# Fitting a nanobody to a ChrR-like cupin

The surface this nanobody covers is a patch where beta strands meet loops, with a mix of oily and charged side chains. It belongs to a bacterial ChrR-like cupin domain-containing protein.

Target sequence: MSLDRPPVPYHDLDLSEGWEQVPGGAPGVEQKMLSDVLDEEAKRGVRTRLIRFRPGTVAPDVFLHDYWEEVYLIEGTLIMGCDREGRGGSAHAAPGYACRPPGTPHGPFASPQGCLFFEIQYYA

Starting nanobody: QVQLVESGGGLVQAGGSLRLSCAASGFTFRDNAHAWYRQAPGKQRELVAAIFIPGNEVYADFVKGRFTISRGNAKNTVYLQMNSLSVEDTAVYYCATFEKRGDGVVLTYWGQGTQVTVSS

Modelled complex:
């Protein structure tokens, strides 16, 4: 894979502020973009970001995309496969990892105590 | 309202073929991703194949080249051609369509399912 991705020198991250809403996502699902050269029209590139669920977040939506997605749960607990109200599903405490091939539906999610994970999305 | 109606299921002997159809109404068909899922008794629903705009196709590993997803935009229909069927393919097959909301977020619509039974 050939990526036209500029280098990002080492730098500290401020996790206390600067979070933005994930487009199309539920309230409380937030991101910090680390690097984004993902091009869905051209079907190439990669995006890396941090995702935070604020305590009490229920994300009732399903996620589906034609790029690969890898997630590493850094902190907290993520409930996967719950209903739209956040009931049921499987609770997973950090550390955790998933690799989702293209076309893998995922969600709904809930995080009563909140969580933080690293996410990388890419076309292969 | 969005409506998905599956057809083409039935009983088939191992090694045989079936073609499933999913007729869709109530939305702009060609702007959506579509998929086929299956669920065997006592198992979780699993992806079989998906088709994305502008035509990217994704298949589960167990398909192993035996199935082909396609769409007929003029007929608002999603197809699953299933060849070389085995007993392990016995399941209820569900059509799904996904209306894009942004950043991978979709609204999901499901059909009622069609039974596929493969006899040995």

Nothing here is measured in an assay: all structures and binding outcomes are predicted by a computational model. Each candidate makes one or more swaps in the baseline, the best design so far. Residues are numbered sequentially along each chain, not by an antibody scheme.

## The CDR3 loop

The starting nanobody has no reliable modelled position on the target, so its Val106 has no assignable partners. What is the expected effect of V106T on binding?

Result: It is expected to diminish binding. The placement stays uncertain, so contacts cannot say why. Threonine keeps valine's branched shape but trades a methyl for a hydroxyl, and the added polarity may be unwelcome.

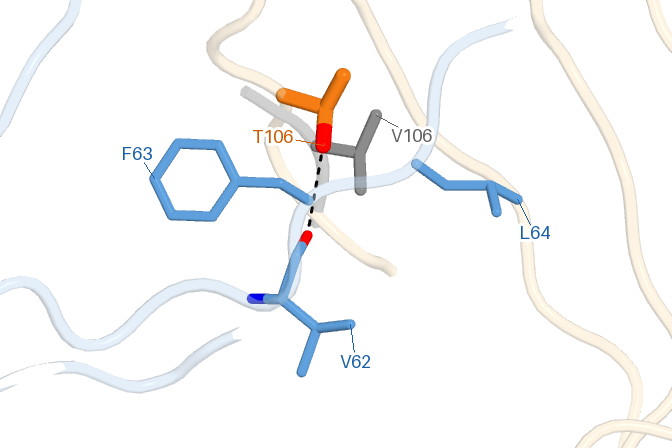
V106T, with the old side chain in gray, the new one in orange, and target Val62, Phe63 and Leu64 in blue. Dashes in these pictures mark polar contacts in a single prediction; the text counts only contacts that most of the models share.

The binder's Asp103 likewise has no defined contacts. Is D103W affinity-enhancing, affinity-reducing or neutral?

Result: Affinity-reducing, by prediction. Exchanging a small acid for a bulky aromatic leaves the nanobody unsettled, with no interface to explain the drop.

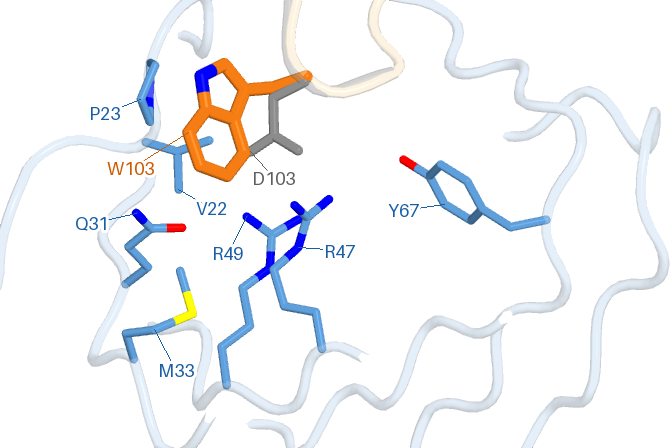
D103W, with target residues including Val22, Pro23, Arg47 and Arg49.

Back at the binder's Val106, still without known partners, would V106L tighten or loosen the grip on the target?

Result: Loosen it, the model predicts. Again no dependable arrangement emerges. Leucine is as oily as valine but longer and differently branched, so shape may matter here as well as polarity.

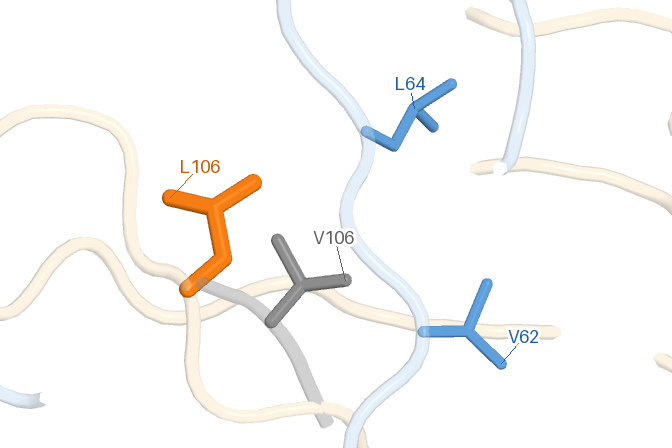
V106L, with target Val62 and Leu64.

The binder's Gly104 has no side chain and no assignable contacts. In the model, does G104I tighten or loosen the complex?

Result: It tightens the modelled complex greatly, and this candidate becomes the baseline. The nanobody now takes a definite position, with Ile104 against target Gly24 and Phe63. Replacing glycine probably restrains the loop while supplying a side chain that can reach the target's aromatic ring.

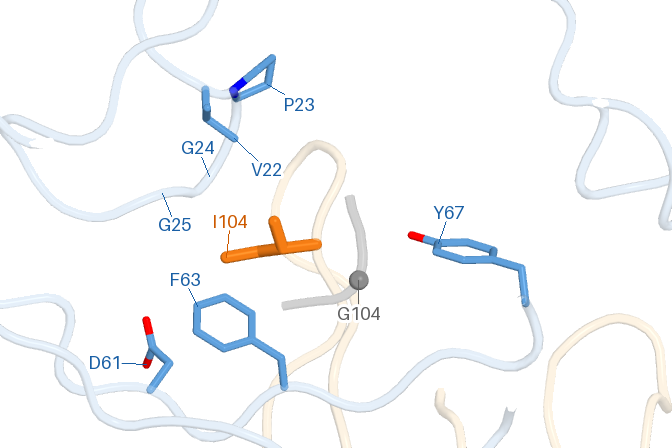
G104I, with target residues including Gly24 and Phe63.

## CDR2 and its neighbours

The binder's Phe52 lies against target Leu64, His65 and Asp66. Does F52K give a binder at least as good as the baseline?

Result: No, its predicted binding falls short. Lys52 finds no lasting partner. The binder's Ala33 gains contact with target Leu64, and its Ala50 and Phe98 with target Pro105. However, its Tyr37 leaves that proline, and its Asn56 loses both contact with target Lys43 and a hydrogen bond to target Asp66. A flexible, charged chain seems a poor substitute for a broad, flat ring.

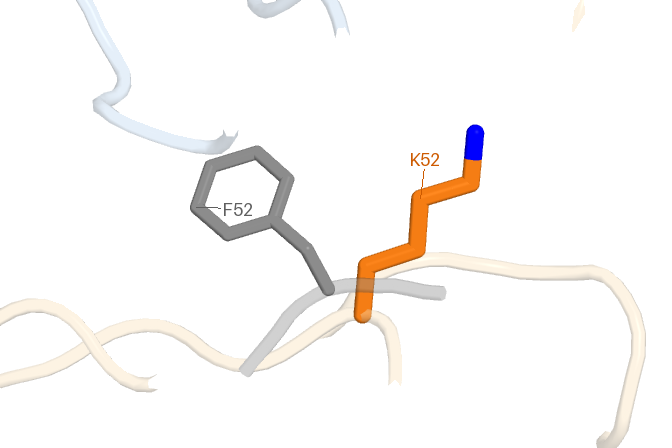
F52K, with the old binder laid onto the new pose and no target residue near enough to draw.

The next candidate combines F52K, N56R and V58I. In the baseline, Phe52 covers target Leu64 through Asp66, Asn56 touches target Lys43 and hydrogen-bonds to Asp66, and Val58 rests on target Pro102 and Gly103. Put plainly, does the trio help or harm binding?

Result: It harms predicted binding badly. The nanobody shifts, with Lys52 unengaged, Arg56 only grazing target Pro102, and Ile58 on target Gly103 and Thr104. Among other changes, the binder's Asp103 loses its backbone hydrogen bond to target Pro23. The drop exceeds that of F52K alone, suggesting an added cost from one or both of the other swaps.

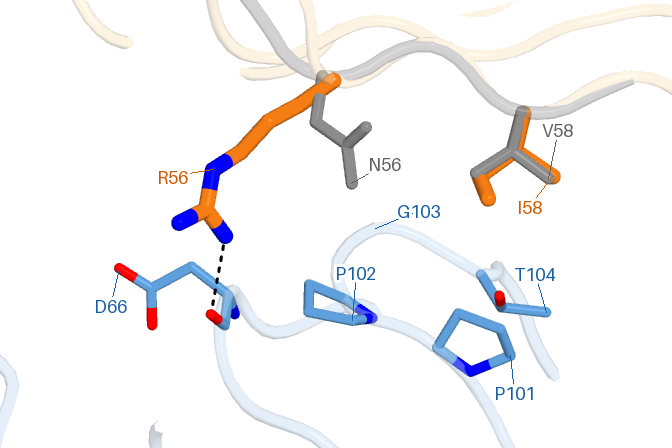
V58I and N56R near target Asp66, Pro102, Gly103 and Thr104, with the old binder laid onto the new pose.

What effect should we expect from F52N, which puts a small amide in place of the ring lying on target Leu64, His65 and Asp66?

Result: It is expected to diminish binding sharply. The nanobody moves, and Asn52 meets target Gly103 instead. The binder's Asn56 again loses its hydrogen bond, and its Asp103 ends up near the like-charged target Glu40. With both a charged and a neutral polar replacement faring worse, the large nonpolar ring is probably what counts.

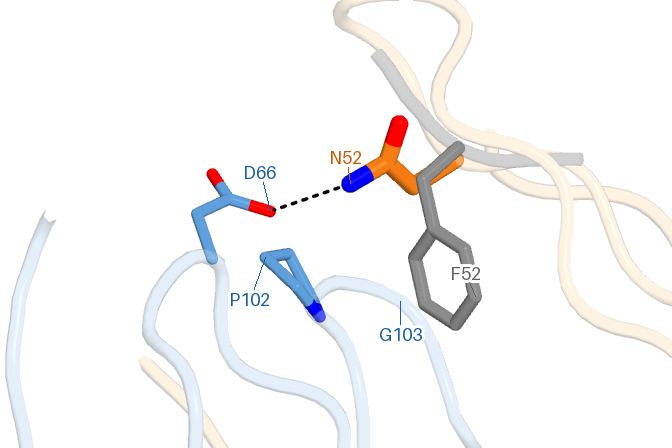
F52N near target Asp66, Pro102 and Gly103, with the old binder laid onto the new pose.

P54L, N56I and R101S span two binder loops. Pro54 sits against target Glu41 and Lys43, and Asn56 against target Lys43 and Asp66. In CDR3, Arg101 forms a salt bridge with target Asp61 and a hydrogen bond to the backbone of target Gly24. Does this combination enhance affinity, reduce it or leave it alone?

Result: It strongly reduces predicted affinity. The model can no longer place the nanobody reliably. Losing proline's rigidity or either set of polar contacts could contribute, but the effects cannot be separated.

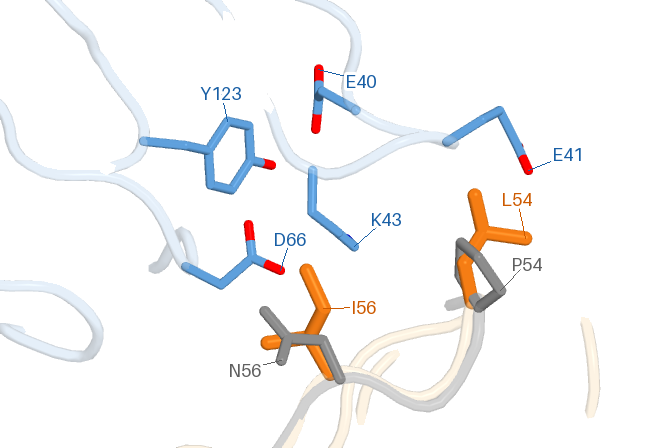
P54L and N56I near target Glu41, Lys43 and Asp66, with the variant laid onto the earlier design's pose.

The binder's Ile53 only brushes target Lys43. Would I53R tighten or loosen the grip?

Result: Neither, likely: predicted binding is about the same, and the baseline stays. Arg53 leans on target Lys43, bringing positive charges together, while the binder's Asn56 loses touch with that lysine. The added packing may roughly cancel those costs.

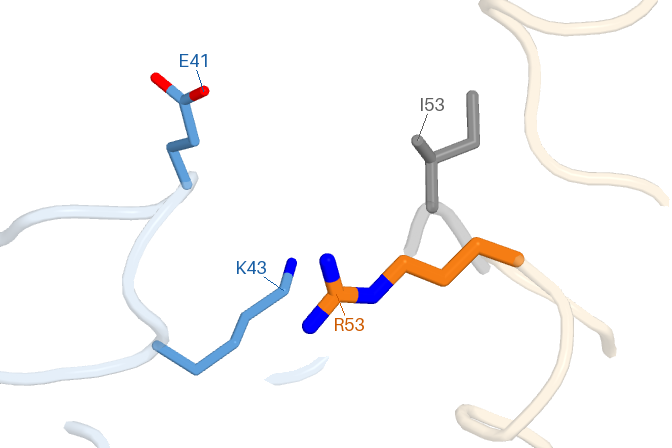
I53R near target Glu41 and Lys43, with the old binder laid onto the new pose.

## Around the target's Val62 to Leu64 strand

The binder's Arg101 pairs with target Asp61 and hydrogen-bonds to target Gly24. Does R101Y make the computed complex tighter or looser?

Result: The computed complex loosens. Tyr101 makes no stable contact, and the nanobody shifts. Its Tyr37 and Lys100 gain hydrogen bonds to the target backbone, but its Leu47, Asn56 and Val58 lose packing against target Pro105, Asp66 and Gly103, respectively. Arginine's reach and charge probably help position this version of the loop.

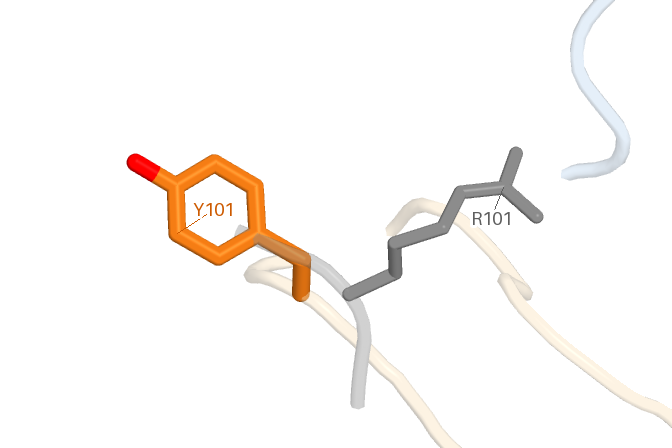
R101Y, with the old binder laid onto the new pose and no target residue within drawing distance.

In the current baseline, Val106 nestles against target Asp61 and Phe63. If the bar is matching that baseline, does V106W clear it?

Result: No, it is predicted to fall far short. The nanobody loses its defined position, perhaps because tryptophan is too large for the space. Together with the threonine and leucine results on the starting design, this suggests a preference for a compact, nonpolar side chain.

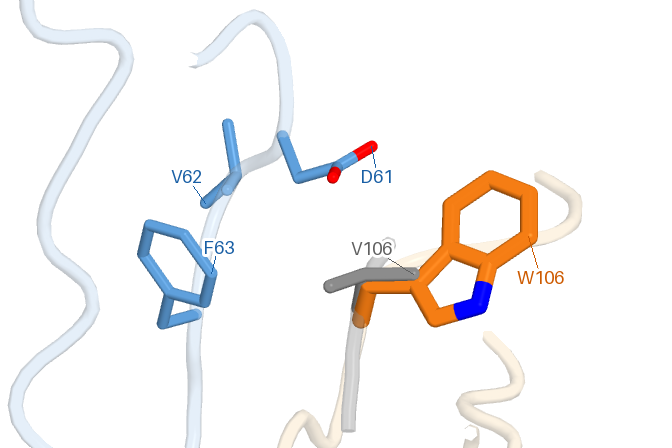
V106W, with target Asp61, Val62 and Phe63.

A50K, P54D and I104L come together. The binder's Ala50 lightly touches target Leu64, its Pro54 meets target Glu41 and Lys43, and its Ile104 lies on target Gly24 and Phe63. Do these swaps help or harm?

Result: They do great harm to predicted binding, leaving no trustworthy placement. Lysine might crowd a small site, aspartate might repel target Glu41, or leucine might fit the loop differently. None is tested alone.

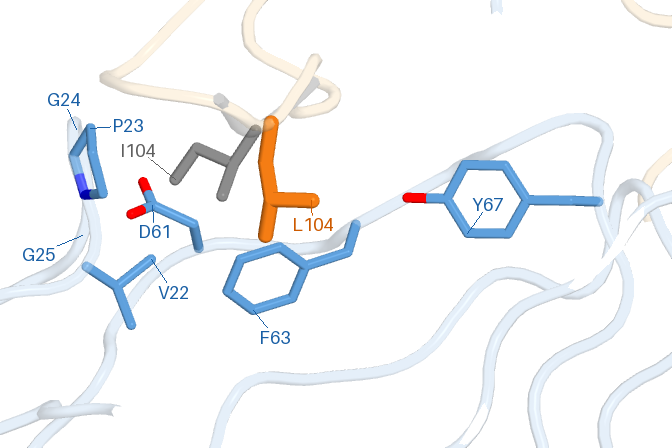
I104L near target Gly24 and Phe63, with the variant laid onto the earlier design's pose.

Near the base of CDR3, the binder's Phe98 contacts target Leu64. What is F98Y expected to do to binding?

Result: It is expected to enhance binding, and the swap joins the baseline. Tyr98 keeps target Leu64 and also reaches Phe63. Tyrosine preserves the ring and extends it with a hydroxyl. No new hydrogen bond appears, so fuller coverage of the strand is the likelier explanation.

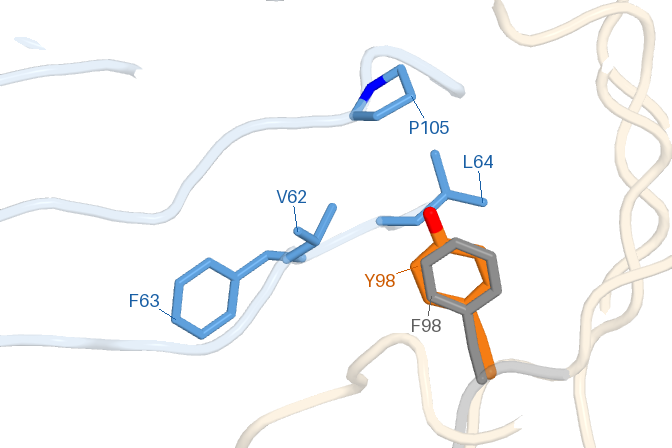
F98Y, with target Val62, Phe63, Leu64 and Pro105.

Now take V58L, G102N and L107M. The binder's Val58 rests on target Pro102 and Gly103, and its Gly102 skims target Pro23 and Gly24. Its Leu107 lies against target Val62, with a hydrogen bond between their backbones. Would you classify this candidate as affinity-enhancing, affinity-reducing or neutral?

Result: Strongly affinity-reducing in the model, which no longer settles on an arrangement. The loop may need glycine's freedom to turn, or the altered hydrophobic side chains may fit poorly. No single swap can be blamed.

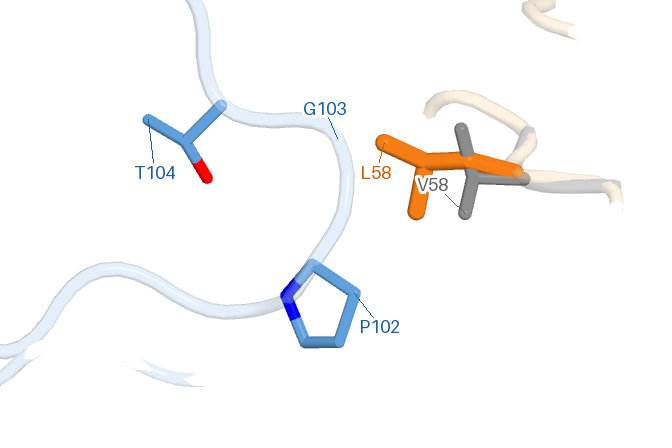
V58L near target Pro102, Gly103 and Thr104, with the variant laid onto the earlier design's pose.

## The tip and base of CDR3

D103E, I104N and V105L change consecutive binder residues. Asp103 touches target Pro23 and shares a backbone hydrogen bond with it, Ile104 contacts target Gly24 and Phe63, and Val105 pairs its backbone with that of target Leu64. Would these swaps tighten or loosen the grip?

Result: Tighten it, according to the prediction, and all three enter the baseline. Glu103 keeps the backbone bond, contacts target Val22 and forms salt bridges with target Arg47 and Arg49. Asn104 still touches target Phe63, though not Gly24, and Leu105 retains the backbone pairing. Meanwhile, the binder's Arg101 lets go of target Gly24 and Asp61.

Glutamate is one methylene longer than aspartate, which plausibly brings its charge within reach of the target's arginines and outweighs those losses. Because the swaps arrive together, the credit remains shared.

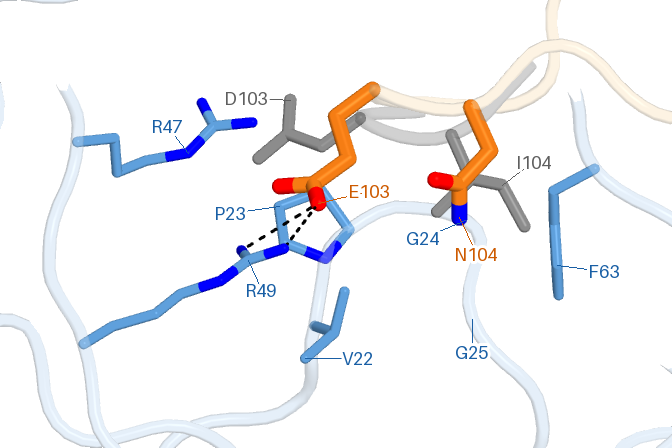
D103E and I104N, with target residues including Val22, Pro23, Arg47, Arg49 and Phe63.

The binder's Tyr98 spans target Phe63 and Leu64. In the model, does Y98L tighten or loosen the complex?

Result: It loosens the modelled complex greatly, so tyrosine stays. Leu98 reaches only target Leu64, and the framework's Leu47 loses target Pro105. The binder's Arg101 regains its salt bridge to target Asp61, evidently without making up the difference. An aromatic ring probably fills this space better than a shorter, branched chain.

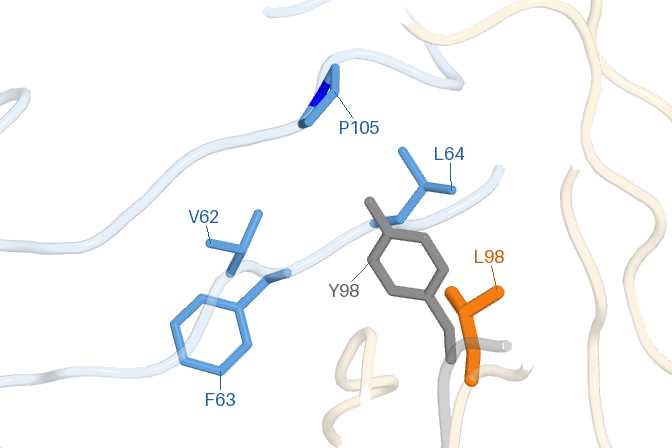
Y98L, with target Val62, Phe63, Leu64 and Pro105.

## The whole interface

The best design overall is the candidate that adds D103E, I104N and V105L to the earlier G104I and F98Y. Its net changes are F98Y, D103E, G104N and V105L. It is predicted to bind far better than the start, with a confidently modelled interface.

Final nanobody: QVQLVESGGGLVQAGGSLRLSCAASGFTFRDNAHAWYRQAPGKQRELVAAIFIPGNEVYADFVKGRFTISRGNAKNTVYLQMNSLSVEDTAVYYCATYEKRGENLVLTYWGQGTQVTVSS

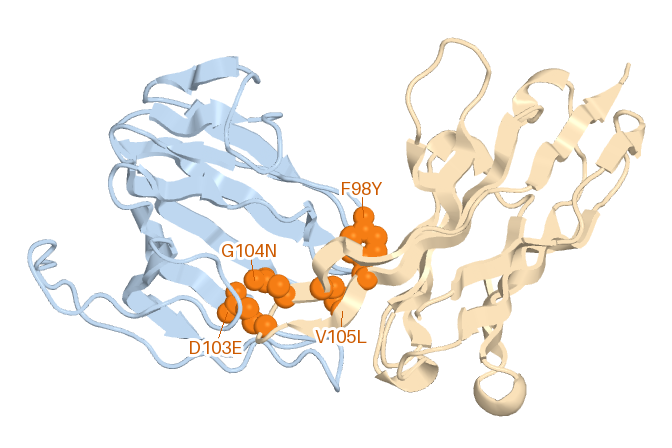
The whole final complex, with the target in pale blue, the binder in pale orange and side chains that differ from the start as orange spheres.

What does this target want from a binder? The predictions favor a CDR3 that runs along the target's Val62 to Leu64 strand, held by backbone hydrogen bonds from binder positions 105 and 107. Around that pairing, they favor an aromatic at 98, with tyrosine the best tried, and a compact valine at 106. Position 104 appears to need a side chain that meets target Phe63, as both isoleucine and asparagine do. Glutamate at 103 complements target Arg47 and Arg49, though its benefit is seen only in combination.

In CDR2, the predictions favor keeping phenylalanine at 52. The binder's Pro54, Asn56 and Val58 extend the footprint, along with framework Leu47, although none is tested individually. Position 53 accepts either isoleucine or arginine.

The swaps to avoid, on these predictions, are polar replacements at 52, leucine at 98, tyrosine at 101, and larger or more polar side chains at 106. Tryptophan at 103 also fares poorly in the starting design, and a flexible glycine at 104 is best replaced.